Mutational analysis of a minibinder against an Exiguobacterium pentapeptide repeat-containing protein

The target is a pentapeptide repeat-containing protein from an unclassified Exiguobacterium.

Target sequence: MVSSSREFDQCKTTGSSFESCTFGGVTVRGGDWSFVNLRHAPLRKMDWSDVRLVEADLYGADLKESRWTNAALTRAVLQHADCTAADFIGADMDGVDFTDVTLKKTKLDVMQAVQVARSLGAIVE

Starting binder sequence: DNELKKEVEGMSEEERKKLAREQIKEISKLMNDYADAKSESEEEEKYEEARKKIQEVIDSGVSKNGYFQAFYILLELLKKQ

Modelled complex:
């Protein structure tokens, strides 16, 4: 199998739109992707570890089997995203609303468990 | 009989906070084991291990915050998915 690869190494892509991007063969290594439009993006199996994505729009994105370890996802939009088997351990997801997010076999730490509970209407002090 | 609850009785606030952090790490591992399970039989086993541990920690009173209740809610959500 032959694929084209494209690498975004420590890039500043803030505010850019990738809504129609296919991401085939794309590798991301760090950088600042804050405020980007990734709505409906096909991000399956991609590794976004250590990337800054503050307020990124991931509405309806395919995040199956993706890795977000230690990513900055503060106030990112995840409604209707499919996070099946994604790994968010260590990610900063403060302000993320988990309503209508698919969380099958998803790895979440305690602070994200709190935010999932709050998204469902629980009071967590 | 909840052995953790008996251990928590008489602890200082600092001791309880340390114990709570240890329980968070243990529960997180059990939740990851559940996520990584490869068969329905293993999934059922890991789910029960995580559920029992979370309930034990909640019943112990080691922490008054809702973090352990949040783990329980998350586990049940994951089970239904």

All structures and binding outcomes described here come from computational prediction, not from measurement.

Variant 1 introduces Y67A and L78W into helix 4 of the starting binder, which serves as the initial reference. Y67 lies against target V110, M111 and V114, and L78 against target L103. The model output for this pair is impaired binding. A67 only grazes the target, while W78 hydrogen-bonds to the backbone of target L103 and rests along K104 to T106. Binder L77 and Q81 gain contacts, but A37 loses its backbone hydrogen bond to target K105, and L74 parts from target A113 and V116. The bulky tryptophan may shift the helix, although the shortened residue 67 could also contribute.

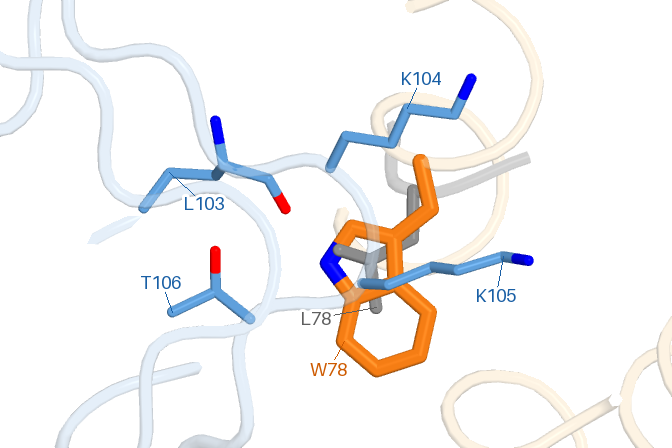
L78W beside target L103, K104, K105 and T106, with the old side chain in gray, the new one in orange and target residues in blue. The close-ups each come from a single predicted structure, whose polar contacts are dashed; the text counts only contacts that most of the models share.

Variant 2 combines Y67F and F71Y, moving a hydroxyl between binder rings that both touch target V110, with F71 also meeting A113. The predicted effect on binding is strongly negative. No reliable complex emerges. A hydroxyl at position 71 might be awkward to bury against these nonpolar residues, but the mutations are not tested separately.

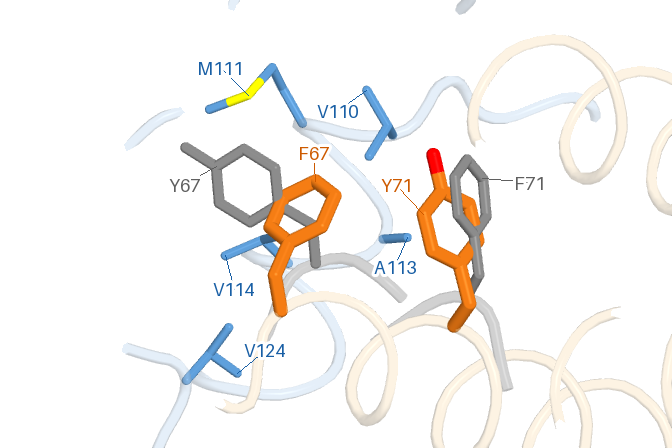
Y67F and F71Y near target V110, M111, A113, V114 and V124.

Variant 3 carries Y67D and F71L, replacing the same aromatic residues over the target helix around V110. Applied to the reference, the pair is predicted to be roughly binding-neutral. D67 retains contact only with target V110, whereas L71 keeps the phenylalanine's partners, V110 and A113. Neither ring seems essential in this combination, perhaps because leucine preserves the nonpolar cover at position 71. The starting design remains the reference.

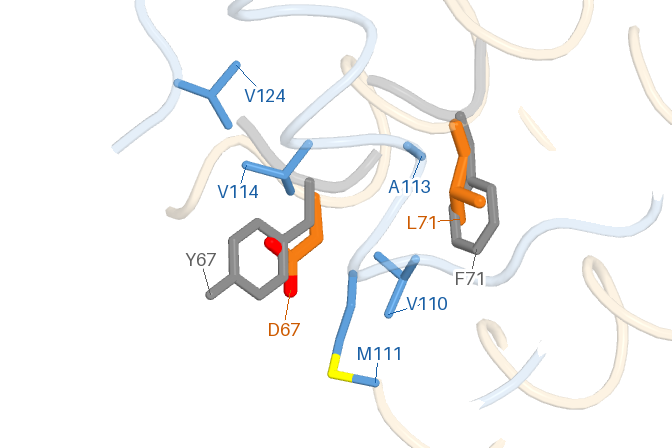
Y67D and F71L near target V110, M111, A113, V114 and V124.

Variant 4 places A70I and L74I in helix 4. Binder A70 sits against target A113 and V114, and L74 against target L108, A113 and V116. With these mutations, the binder is expected to hold the target far less tightly. The model cannot place it with confidence. Isoleucine branches close to the backbone, so it could crowd the space that alanine occupies or fit poorly where leucine reaches into the target.

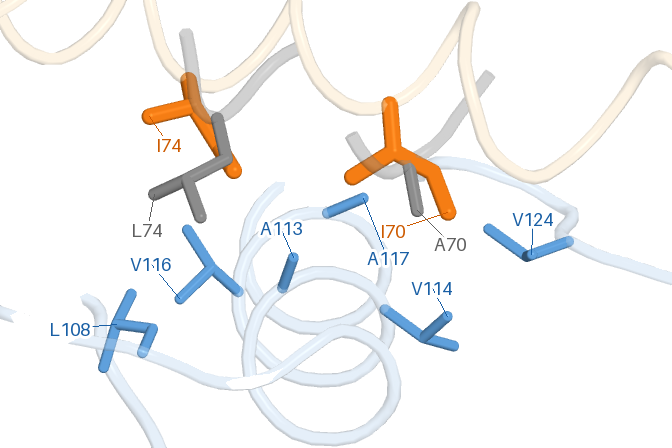
A70I and L74I near target L108, A113, V114, V116, A117 and V124.

Variant 5 contains L78F alone, at the binder position that touches target L103. The model output is severely impaired binding. The bound arrangement is uncertain, so contacts offer no explanation. Together with the tryptophan variant, the result suggests that an aromatic ring is a poor match for this stretch of target loop.

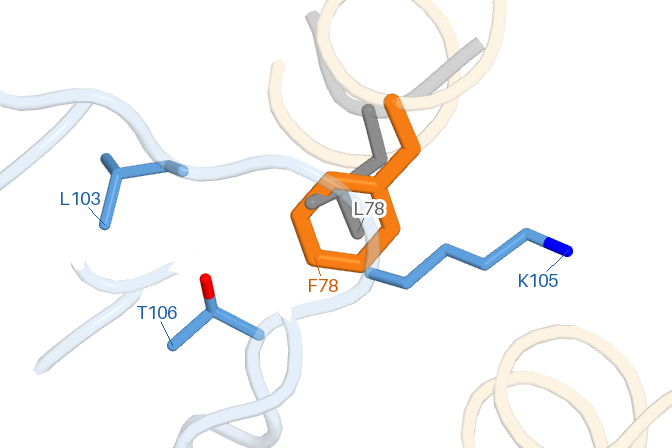
L78F beside target L103, K105 and T106.

Variant 6 introduces L77F in helix 4, where the binder's leucine only brushes target L103 and V116. The predicted effect of L77F on binding is positive. F77 settles against both residues and reaches target L120, although binder Y67 loses contact with target M111. The larger ring probably fills a hydrophobic space that leucine leaves partly empty. L77F is carried forward in the new reference.

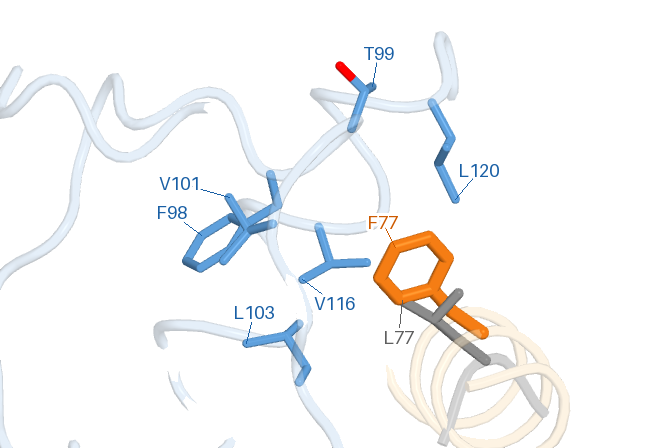
L77F among target F98, T99, V101, L103, V116 and L120.

Variant 7 pairs N32F in helix 2 with Y67D in helix 4. Binder N32 makes only glancing contact with target I89, K107 and L108, while Y67 now lies against target V110, V114 and V124. Applied to the reference, the pair is predicted to strongly disfavor binding. No dependable binding mode is found. A charge beside these valines could be costly, but Y67D was tolerated alongside F71L, so any such penalty would depend on context.

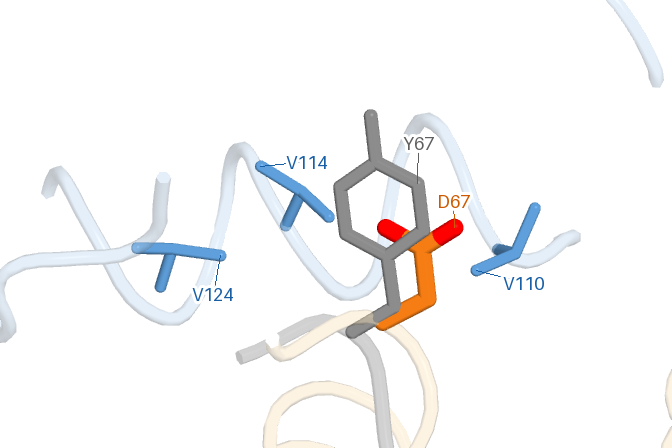
Y67D beside target V110, V114 and V124.

Variant 8 combines N32F, at the same lightly engaged helix 2 position, with I73F in helix 4, where the isoleucine touches target A117. With this pair, the modelled binder appears to bind much less tightly. F32 meets target K107, and F73 contacts target A117 and A122. The added contacts do not explain the decline, and this variant alone cannot show which ring is responsible.

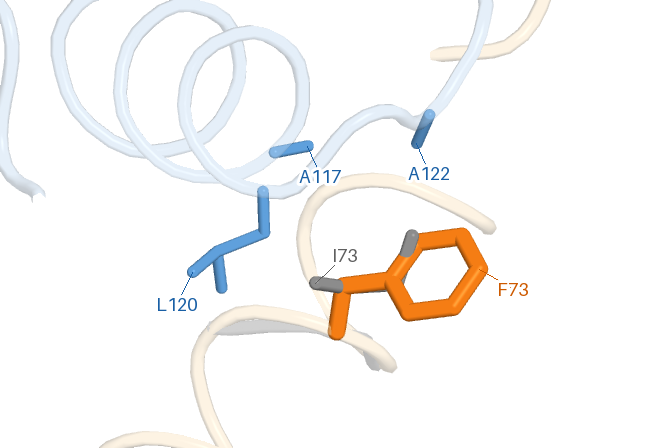
I73F beside target A117, L120 and A122.

Variant 9 has only I73F, again replacing the binder isoleucine next to target A117. The model output is greatly impaired binding. F73 still touches A117 but gains no other partner. This mutation is thus enough for a large predicted loss and could account for variant 8. The contacts reveal no clear cause, though a rigid ring may fit this surface less well than isoleucine.

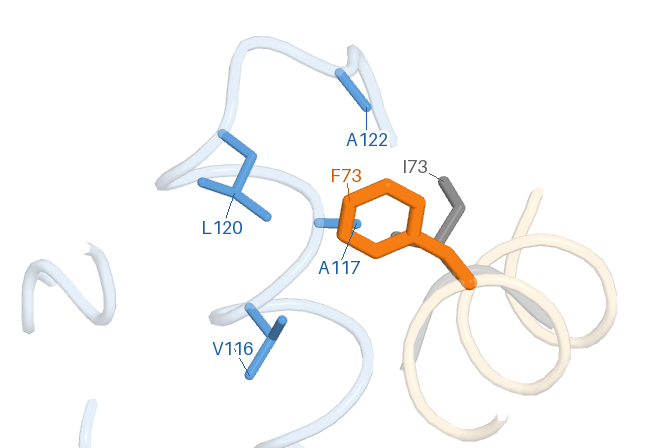
I73F beside target V116, A117, L120 and A122.

Variant 10 introduces A35H in helix 2, where the binder's alanine rests against target K105. Its computed effect on binding is strongly negative. The prediction gives no trustworthy complex. Helix 2 probably passes too close to the target loop here to accommodate an imidazole ring.

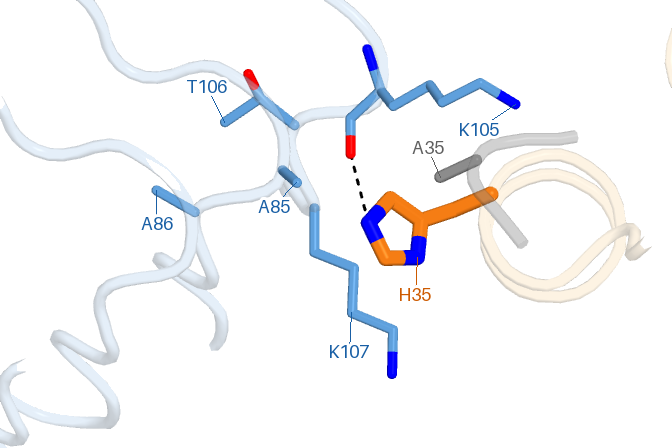
A35H near target A85, A86, K105, T106 and K107.

Variant 11 joins M31R to I73F. Binder M31, in helix 2, has no persistent target contact, and I73 adjoins target A117. Applied to the reference, these mutations heavily disfavor binding in the model. The binder's placement is unresolved. Since I73F is damaging by itself, the result says little about arginine at position 31 except that it provides no rescue.

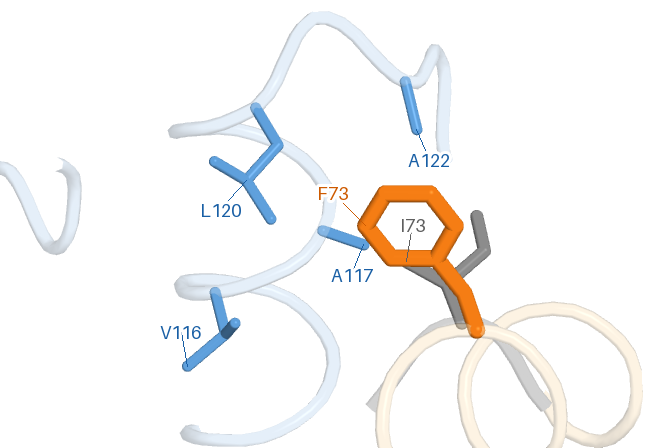
I73F with neighboring target residues V116, A117, L120 and A122.

Variant 12 combines N32F and L78Q. In the reference, binder N32 skims target I89, K107 and L108, and L78 touches target L103. With this pair, the binder is predicted to bind far more tightly. F32 lies against target I89 and K107. Q78 keeps the contact with L103 and forms hydrogen bonds to the backbone of target L103 and T106. Binder Q81 gains hydrogen bonds to the backbone of target V101 and K104, while F77 loses contact with target V116.

A slim, flexible amide plausibly satisfies exposed backbone groups that leucine cannot, without the bulk of phenylalanine or tryptophan. The ring at position 32 may add burial against the isoleucine and the aliphatic part of the lysine. Neither mutation is tested alone, and N32F also occurs in poorly performing variants, so the gain belongs to the pair. Both join L77F in the new reference.

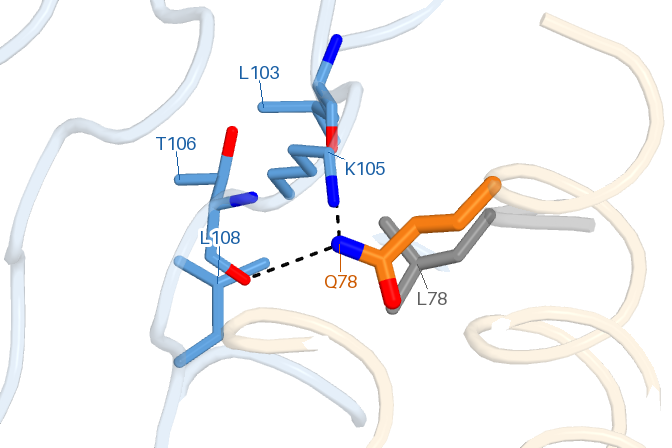
L78Q beside target L103, K105, T106 and L108.

Variant 13 introduces A37R in the binder loop after helix 2, where A37 forms a backbone hydrogen bond to target K105. The model output is essentially unaltered binding. R37 lies against K105, but the hydrogen bond is no longer seen, nor is the salt bridge from binder E43 to that lysine. The new contact may offset these losses. The reference is unchanged.

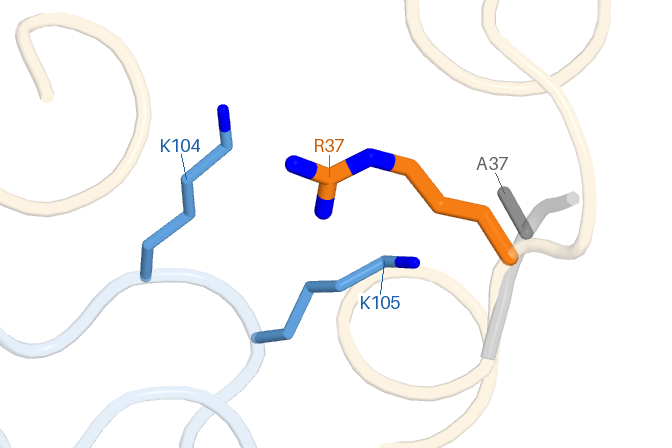
A37R beside target K104 and K105.

Variant 14 carries A37D and A70G, altering the binder residue that hydrogen-bonds to target K105 and the one that sits against target A113 and V114. The predicted effect on binding is negative. D37 makes only marginal contact with K105 and forms no salt bridge despite its complementary charge. G70 scarcely reaches the target helix, though binder F71 gains contact with target A113. Glycine removes a well-placed methyl group and tends to destabilize helices, but either mutation could cause the decline.

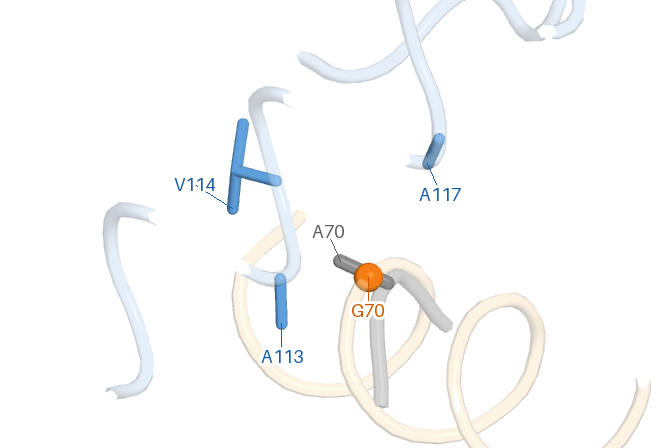
A70G beside target A113, V114 and A117.

Variant 15 contains A35S. In the current reference, binder A35 both touches target K105 and forms a backbone hydrogen bond to it. Applied to this reference, A35S is computed to be about binding-neutral. S35 keeps the contact, without the hydrogen bond. Tolerance of serine but not histidine suggests that small size is the main requirement here. The mutation is not retained.

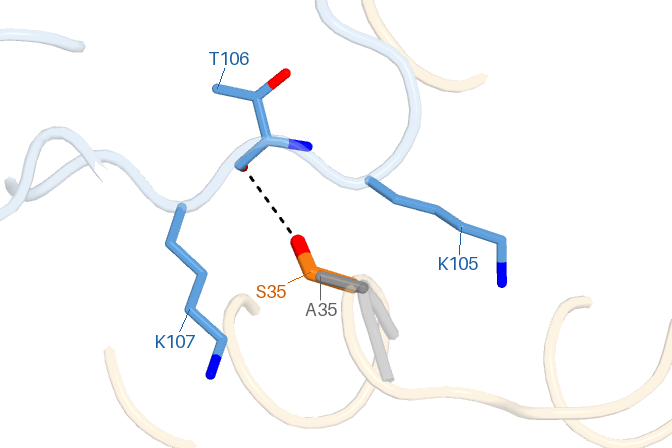
A35S beside target K105, T106 and K107.

Variant 16 pairs Y34L in helix 2 with L74H in helix 4. Binder Y34 is only just in contact with target K105, whereas L74 nestles among target L108, A113 and V116. With these mutations, the binder is expected to bind much less tightly. No convincing complex is obtained. A polar ring in the leucine's hydrophobic site is the likelier cause, although Y34L cannot be excluded.

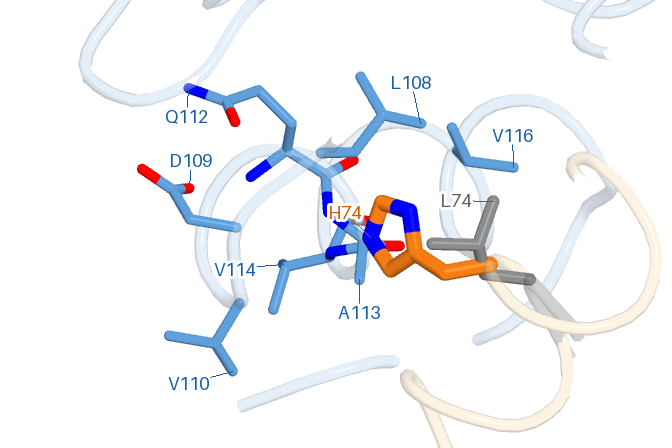
L74H, overlaid on the reference pose, near target L108, D109, V110, Q112, A113, V114 and V116.

Variant 17 introduces L74R alone, replacing the binder leucine that contacts target L108, A113 and V116. The model output is drastically impaired binding. The binder has no well-defined position on the target. Arginine would bring a long, charged side chain into a nonpolar site. With the isoleucine and histidine variants, this suggests that both the shape and the hydrophobicity of leucine matter, though only arginine is tested in isolation.

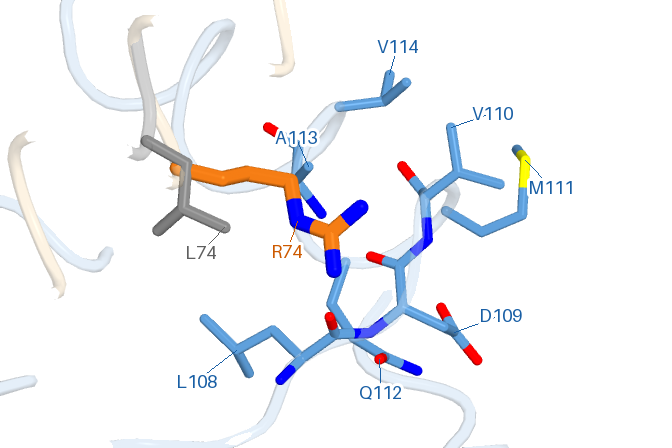
L74R, overlaid on the reference pose, near target L108 through V114.

Variant 18 combines A37V and F71Q. Binder A37 hydrogen-bonds through its backbone to target K105, and F71 rests against target V110. The predicted effect on binding is strongly negative. The model does not settle on a credible complex. Glutamine would replace nonpolar cover that leucine was able to supply, and a branched valine could constrain the binder loop; their contributions cannot be separated.

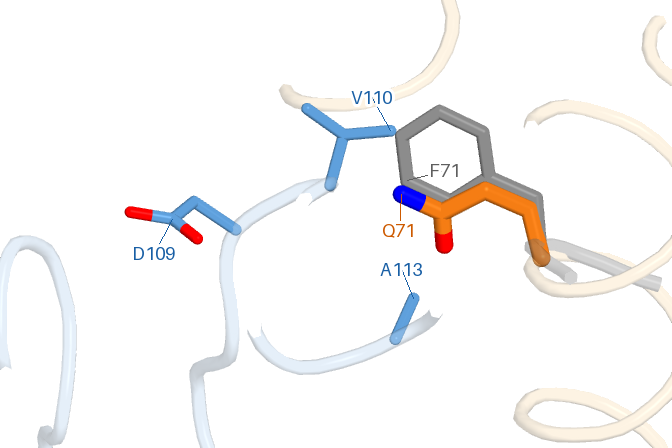
F71Q, overlaid on the reference pose, beside target D109, V110 and A113.

The best design overall is variant 12, which differs from the start by N32F, L77F and L78Q. It has a confidently modelled interface and is predicted to bind far better than the starting design.

Final binder sequence: DNELKKEVEGMSEEERKKLAREQIKEISKLMFDYADAKSESEEEEKYEEARKKIQEVIDSGVSKNGYFQAFYILLEFQKKQ

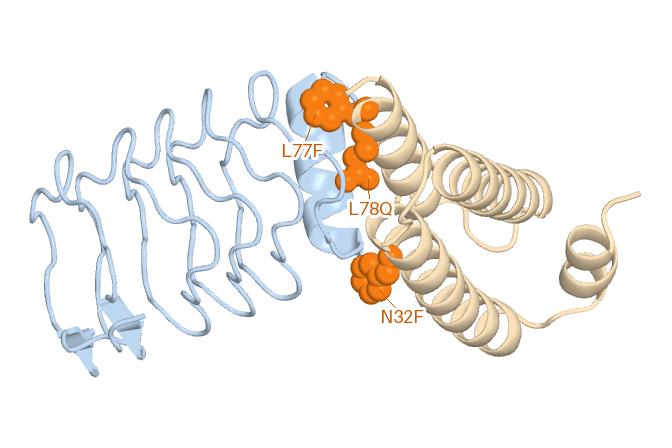
The whole final complex, with the target in pale blue, the binder in pale orange and side chains that differ from the start as orange spheres.

The predictions favor a binder whose helix 4 covers the target's hydrophobic surface with closely fitting nonpolar side chains. These are leucine at position 74 against target L108, A113 and V116, phenylalanine at 77 against target L103 and L120, isoleucine at 73 against target A117, and alanine at 70 against target A113 and V114. Binder I24, Y67 and F71 cover the area around target V110, where the aromatic rings are replaceable in at least one combination.

Along the target loop from V101 to K107, the predictions favor polar partners. Binder Q78 and Q81 hydrogen-bond to its backbone, and binder D36 and E43 form salt bridges with target K107 and K105, respectively. Position 35 suits a small residue, and phenylalanine at 32, against target I89 and K107, is favored together with Q78. The clearest changes to avoid are phenylalanine at binder position 73 or 78, histidine at 35 and arginine at 74. Evidence from paired mutations also argues, less firmly, against glycine or isoleucine at 70, polar side chains at 71, and isoleucine or histidine at 74.